Editing a nanobody against a copper amine oxidase-like domain

The target is a copper amine oxidase-like N-terminal domain-containing protein from Caldisericota, and the sequence used may be one domain of it. The site spans several strands and their neighboring loops, mixing hydrophobic and polar side chains.

Target sequence: MLVNDKFIDTDAAPVIINSRTLVPIRFISEALGANVQWFDKDKKVLIRLKNTEVSLFIENPKAYVDGKEVTIDPQNSKVVPIIIGGRTFVPIRFISEAFGANVQWDPFLRQVTITLEG

Starting nanobody: EVKLVESGGGLVQPGGSLRLSCAASGSISNFIAMGWYRQTPGKQRDLVADILNSGSPYYGDSVKGRFTISRDNTKNTVYLQMNSLKPEDTAVYYCYGFTSNGRQYWGQGTQVTVSS

The two are predicted to dock like this:
């Protein structure tokens, strides 16, 4: 899996759920250099990078980008942040778009490439 | 209908080993994760280990280094090799599976007892 045109360790492997790619939150902090915080009371994931703040809530199709409510995937309301065993998974395309990244999927290599533009 | 069937539990002395297996039956084409939780009476289920369809494993802190999880995607079967067992590992071990449509499935549980 490539991030910023580099391979990522298989321990951060993406999964496909409801036809969308999700990744462990460790992938987000390592790949984008984002600050990731977990709030157990609210089941909330808070992601900060530069001047952008994204809040996600486990099993909730709504998120907040800089305080503004948005739908994570307007075409598929089943796309939500989830906990599977020991990992918290978040929708990678939503996160990458919220922080202004390009997301590329290579079906031949089964790799996700994320490139930050700024 | 999906059914998860555990096997391999039992009674073992401290320091011993057991190997758990869990096979999925039914028409399920894609378990993205399989693994085990364990439960002692009066407590919530605790994660033991899971493994993604990519082969990426995760272990709870109390079993890391002693337990090894693996899976055979062609048989929809997950295995847990439990070494250096301690009395604290005594519990009912529940297999679980998570599918690509976001559904979670549980087995009926198998008893593991570690006692002199």
């Amino acid at each position: 899996m490539l991030v910023n045109d580099k391979f990522i360790d298989t321990d951060a492997a993406p999964v496909i759920i409801n036809s969308r790619t999700l990744v462990p939150i460790r992938f987000i902090s390592e790949a984008l250099g984002a600050n990731v915080q977990w709030f157990d009371k609210d089941k909330k994931v808070l992601i900060r990078l530069k001047n952008t703040e994204v809040s996600l809530f486990i099993e909730n199709p709504k998120a907040y980008v800089d305080g503004k409510e948005v739908t994570i995937d307007p075409q598929n309301s089943k796309v939500v942040p989830i906990i599977i065993g020991g990992r918290t998974f978040v929708p990678i395309r939503f996160i990458s778009e919220a922080f202004g990244a390009n997301v590329q999927w290579d079906p031949f290599l089964r790799q996700v490439t994320i490139t930050l533009e700024g | 209908e999906v059914k998860l069937v555990e096997s391999g539990g039992g009674l073992v002395q401290p320091g011993g080993s057991l190997r758990l297996s869990c096979a999925a039956s039914g028409s399920i084409s894609n378990f993205i994760a399989m693994g085990w939780y364990r439960q002692t009476p009066g407590k919530q289920r605790d994660l033991v280990a899971d493994i993604l369809n990519s082969g990426s494993p995760y272990y709870g802190d109390s079993v890391k280094g002693r337990f090894t999880i693996s899976r055979d995607n062609t048989k929809n079967t997950v295995y847990l090799q439990m070494n250096s067992l301690k009395p604290e590992d005594t519990a009912v071990y529940y297999c679980y599976g998570f599918t690509s449509n976001g559904r979670q499935y549980w087995g009926q549980g198998t008893q593991v007892t570690v006692s002199s």

All structures and effects on binding are computed estimates, untested by experiment. Numbering runs sequentially along each chain and follows no antibody scheme. Residues belong to the nanobody unless marked as the target's. Each design is built from and compared with the reference, the best design so far, initially the starting nanobody.

Design 1. Tighter or looser binding after S to T at position 54, P to A at 57 and F to L at 98?

Result: Looser, by prediction. T54 sits closer to target A13, and L98 trades target I82 for I17 while keeping target I84. Elsewhere, I32 leaves target V15 and L52 leaves target F89, and this lost hydrophobic contact may outweigh the gains. The edits are dropped.

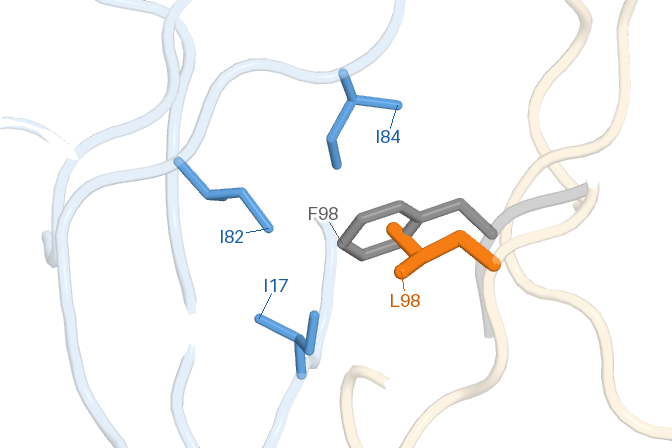
F to L at 98 beside target I17, I82 and I84, with the old side chain gray, the new one orange and target residues blue. In every panel, a dashed line is a polar contact in that particular model; the text counts only contacts that most of the models share.

Design 2. Would I to A at position 32, F to L at 98 and Q to R at 104 hurt binding?

Result: No, it should help, actually. A32 only grazes the target where isoleucine rested on target V15 and I17, while L98 meets target I17 and I84. R104 hydrogen-bonds to the target's I83 backbone, where glutamine had no lasting contact. Arginine's longer reach may help, though no edit is isolated. This becomes the reference.

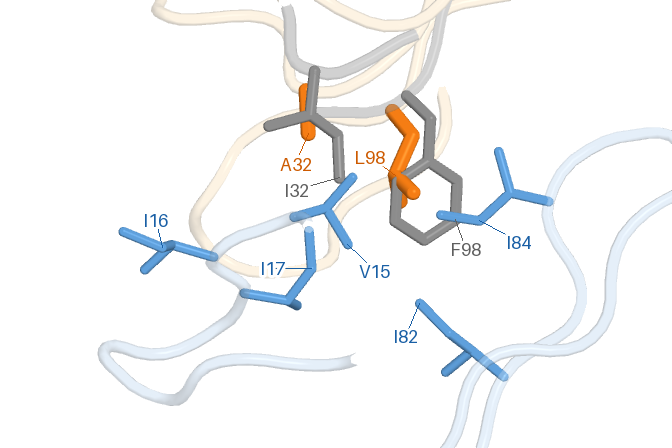
F to L at 98 and I to A at 32, near target V15, I17, I82 and I84.

Design 3. Gain, loss or no change from L to N at position 52 and Y to W at both 58 and 96?

Result: A large predicted loss. In the reference, L52 lies against target V15, R87 and F89, Y58 against target G86 and R87, and Y96 hydrogen-bonds to the target's G85 backbone. Polar asparagine may suit that patch poorly, but the design cannot be placed reliably, so its contacts are unknown. The reference stays.

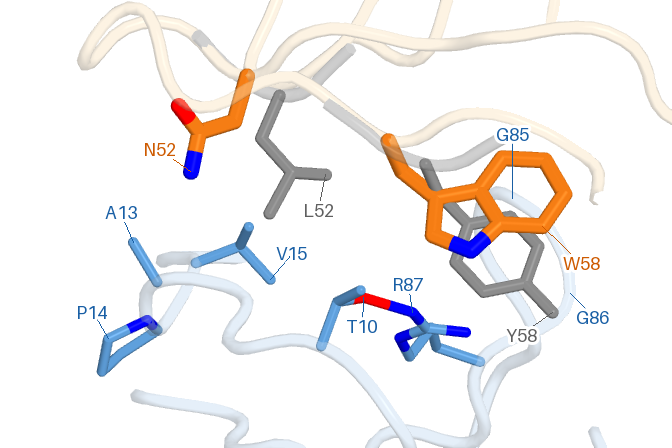
L to N at 52 and Y to W at 58, near target V15, G86 and R87.

Design 4. Tighter or looser after D to I at position 50, S to A at 56 and L to F at 98?

Result: Far looser, as modeled, with no dependable pose. The edits remove D50's salt bridge to target R87 and the hydroxyl through which S56 bonds to target D11 and R87, and add bulk beside target I17 and I84. Losing that polar network is a plausible cause. None is kept.

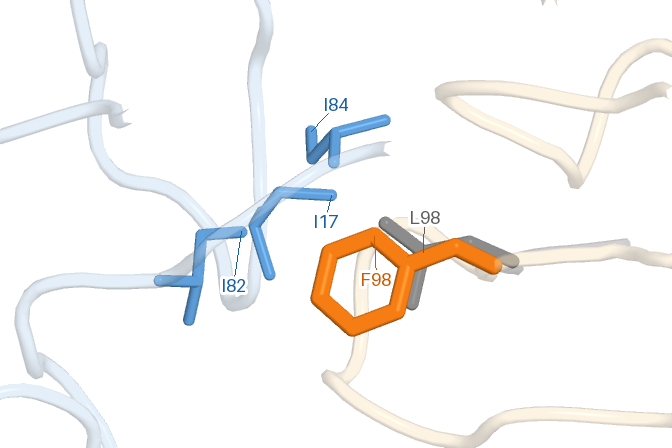
L to F at 98, overlaid on the reference pose beside target I17, I82 and I84.

Design 5. Would S to R at position 54, P to I at 57 and G to V at 102 hurt binding?

Result: Yes, it is predicted to hurt badly. All three original residues only brush the target, and no reliable complex emerges, so the contacts do not explain the loss. The reference stands.

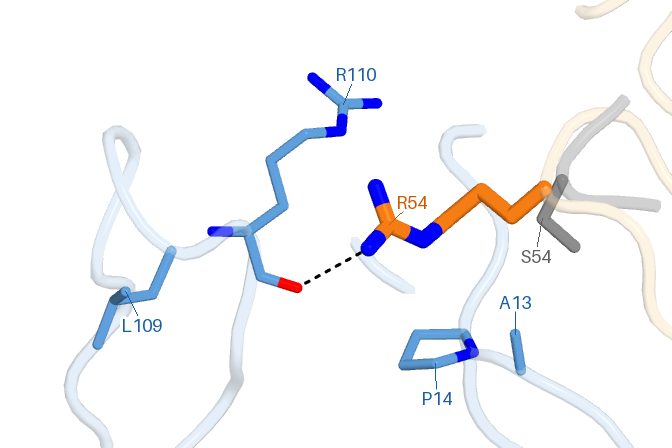
S to R at 54, near target A13, P14 and R110.

Design 6. Gain, loss or no change from D to H at position 50 and S to V at 100?

Result: A large computed loss, leaving the pose uncertain. Histidine lacks the negative charge that pairs D50 with target R87. S100 bonds to target N18 backbone to backbone, which valine could in principle preserve, so position 50 is the likelier cause. Both edits are discarded.

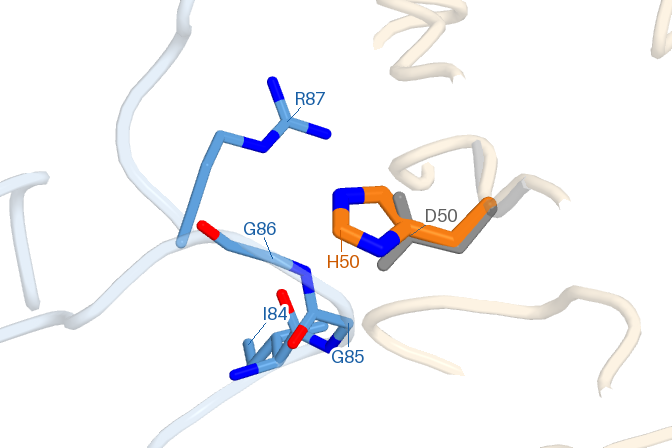
D to H at 50, overlaid on the reference pose beside target G85 and R87.

Design 7. Tighter or looser after S to T at position 56, Y to D at 58 and R to P at 104?

Result: Much looser, by prediction, and without a trustworthy pose. Threonine retains a hydroxyl for target D11 and R87, but aspartate lacks the ring that covered target G86 and R87, and proline cannot donate a hydrogen bond to target I83. Either loss could matter. The reference is unchanged.

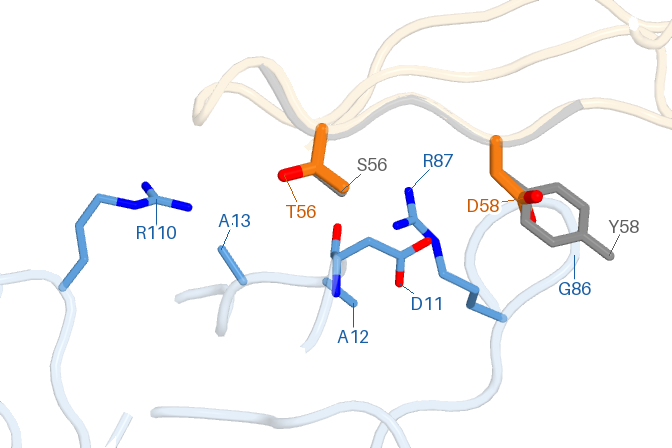
Y to D at 58 and S to T at 56, overlaid on the reference pose near target D11, G86 and R87.

Design 8. Would S to T at position 54 and S to N at 100 hurt binding?

Result: No, it is expected to help. Where serine grazed target A13 and R110, T54 nestles against target P14 and I16 and hydrogen-bonds to the target's P14 backbone, while its own backbone bonds to target R110. N53 gains a bond to the target's I16 backbone, and N100 keeps the backbone pairing with target N18. Threonine's methyl and hydroxyl plausibly suit this spot, although the same edit made no such bonds in design 1, so context seems to matter. Both edits carry forward.

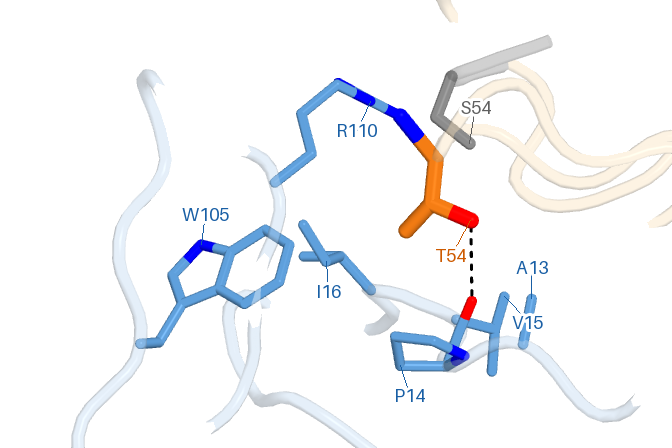
S to T at 54 near target P14, I16 and R110, with the old binder overlaid on the new pose.

Design 9. Gain, loss or no change from T to D at position 54, G to I at 102 and R to V at 104?

Result: A large predicted loss. T54 and R104 donate hydrogen bonds to the target backbone at P14 and I83, which aspartate and valine side chains cannot do, while G102 hardly touches the target. Without a reliable pose, that explanation remains an inference. The edits are dropped.

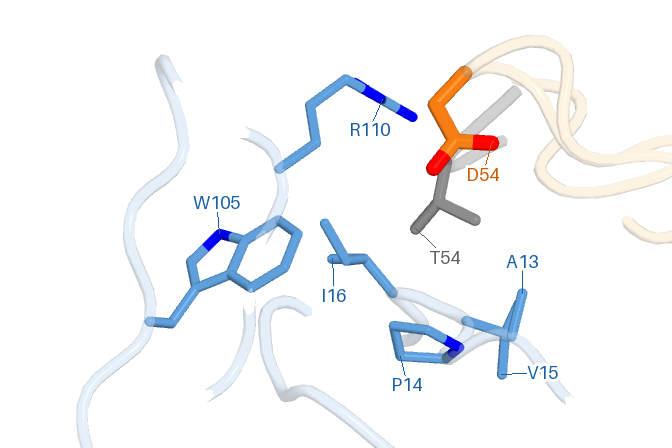
T to D at 54, overlaid on the reference pose near target P14, I16 and R110.

Design 10. Tighter or looser after A to I at position 32, N to K at 53 and T to S at 54?

Result: Looser, as computed. I32 contacts target I17 as alanine did, but K53 loses the bonds to target I16 and R110, and S54 merely grazes target A13. Release of this stretch of CDR2 probably explains the decline. The reference stays.

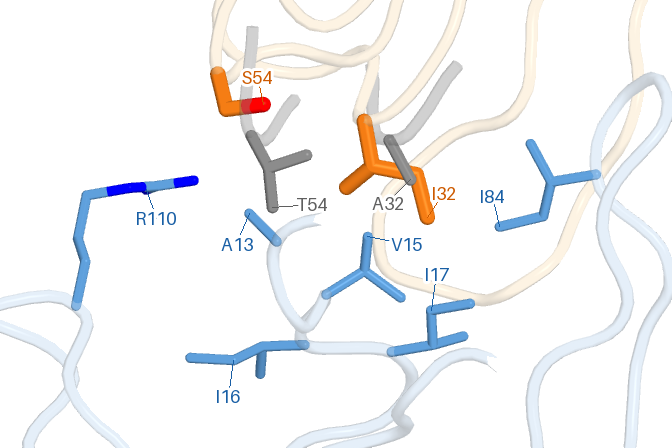
T to S at 54 and A to I at 32 near target A13 and I17, with the old binder overlaid on the new pose.

Design 11. Would S to G at position 56, P to A at 57 and Y to H at 58 hurt binding?

Result: No, it should improve it. Position 56 still brushes target A13, 57 still has no lasting contact, and H58 rests on target R87 as tyrosine did. The contacts do not explain the gain, though a more flexible backbone might let CDR2 settle better. This becomes the reference.

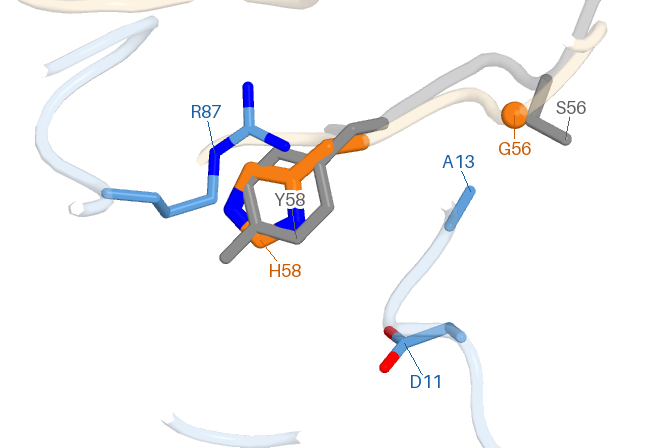
Y to H at 58 and S to G at 56, near target D11, A13 and R87.

Design 12. Gain, loss or no change from A to V at position 33, T to I at 54 and G to M at 102?

Result: A predicted loss. From positions that scarcely touched, V33 reaches target I84 and M102 reaches target I17, E59, V80 and I82. However, I54 loses the hydrogen bond to target P14, L98 leaves target I17, and R104 exchanges its bond to target I83 for a salt bridge with target E59. The added packing apparently fails to compensate. None is kept.

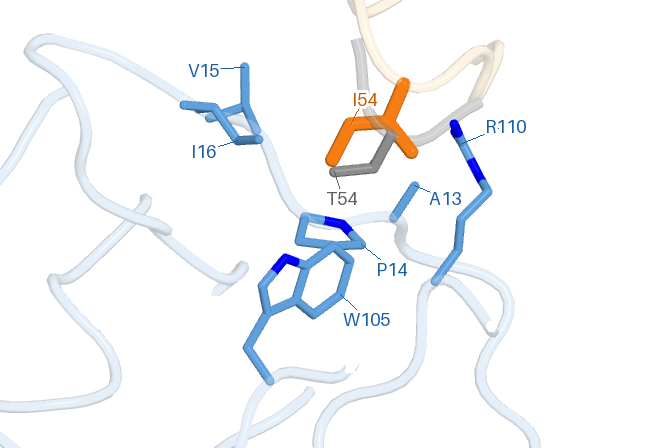
T to I at 54, near target P14, I16 and R110.

Design 13. Tighter or looser after L to Y at position 52, L to N at 98 and N to R at 100?

Result: Far looser, as modeled, with no convincing placement. Tyrosine may crowd L52's spot on target V15 and F89, and asparagine may poorly replace L98 on hydrophobic target I17 and I84. Whether R100 keeps the backbone bond to target N18 is unknown. The reference stands.

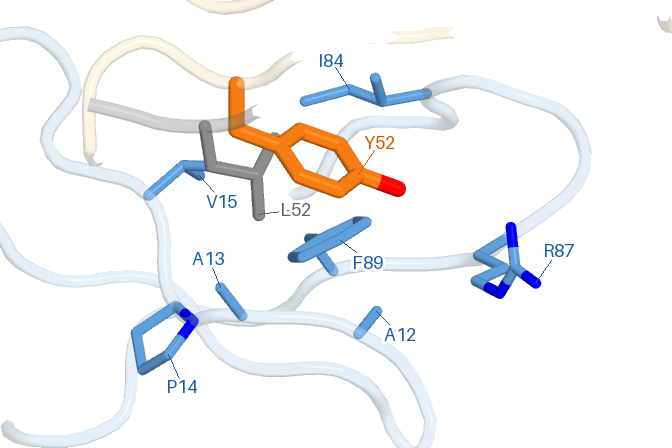
L to Y at 52, near target V15, R87 and F89.

Design 14. Would L to R at position 52, Y to N at 96 and N to A at 100 hurt binding?

Result: Yes, it is predicted to hurt severely, and the pose is unresolved. In the reference, Y96 has no lasting target contact and N100 bonds through its backbone, so suspicion falls on putting a charge at 52, against target V15 and F89. The edits are discarded.

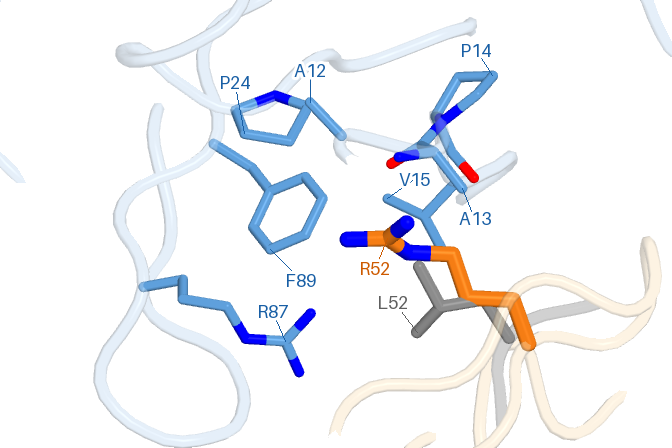
L to R at 52, overlaid on the reference pose near target V15, R87 and F89.

Design 15. Gain, loss or no change from A to K at position 32, L to F at 52 and T to M at 54?

Result: A large computed loss. Lysine brings charge where A32 met target I17, phenylalanine adds bulk by target V15 and F89, and methionine lacks the hydroxyl that bonded to target P14. Any could contribute, and no dependable pose separates them. The reference stays.

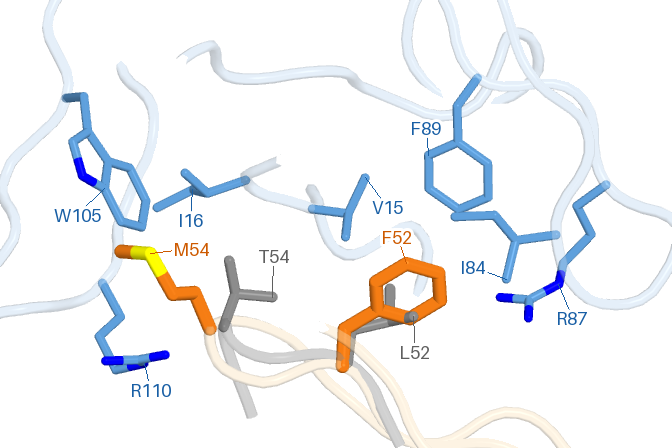
T to M at 54 and L to F at 52, overlaid on the reference pose near target V15, I16 and F89.

Design 16. Tighter or looser after L to K at position 52, N to D at 101 and R to Q at 104?

Result: Much looser, by prediction, with no reliable complex. N101 only brushes target N18, so likelier causes are the charge facing target V15 and F89 and the loss of R104's bond to target I83. The edits are dropped.

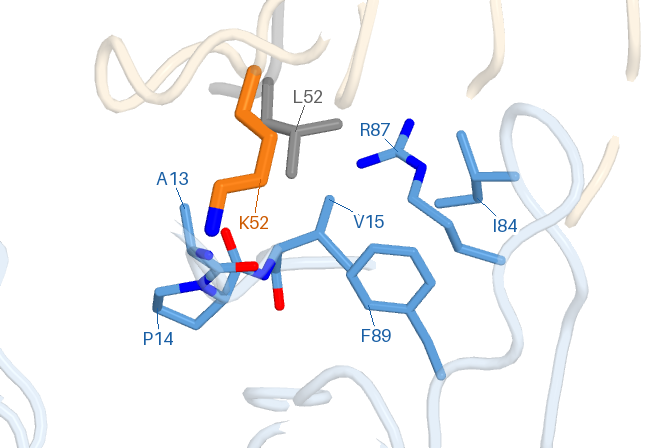
L to K at 52, overlaid on the reference pose near target V15, R87 and F89.

Design 11 is the best overall, with a confidently modeled interface and far better predicted binding than the start. It carries A32, T54, G56, A57, H58, L98, N100 and R104.

Final sequence: EVKLVESGGGLVQPGGSLRLSCAASGSISNFAAMGWYRQTPGKQRDLVADILNTGGAHYGDSVKGRFTISRDNTKNTVYLQMNSLKPEDTAVYYCYGLTNNGRRYWGQGTQVTVSS

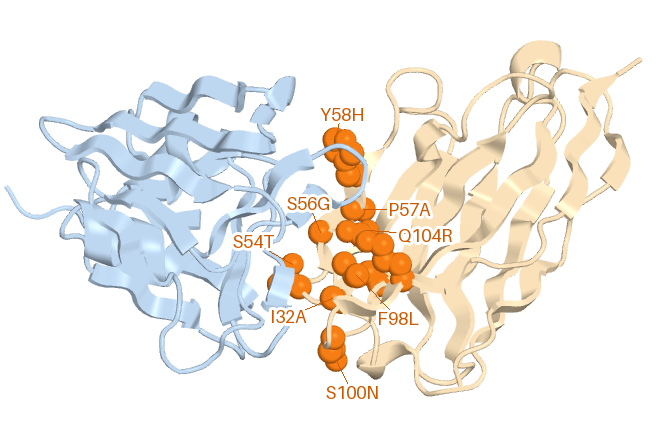
The final complex, with the target pale blue, the nanobody pale orange and side chains that differ from the start as orange spheres.

Because edits always come in groups, preferences at single positions are inferences. The predictions favor moderately sized hydrophobic side chains on the target's strands: leucine at 52 against target V15 and F89, and leucine at 98 against target I17 and I84, with a small alanine at 32. Around these they favor aspartate at 50 and a ring such as histidine at 58 for target R87, and hydrogen bonds from N53, T54, R104 and the backbone of 100 to the target backbone at I16, P14, I83 and N18, respectively. They disfavor charged, polar or aromatic residues at 52, removing the charge at 50, and trading the hydrogen-bond donors at 54 and 104 for hydrophobic side chains.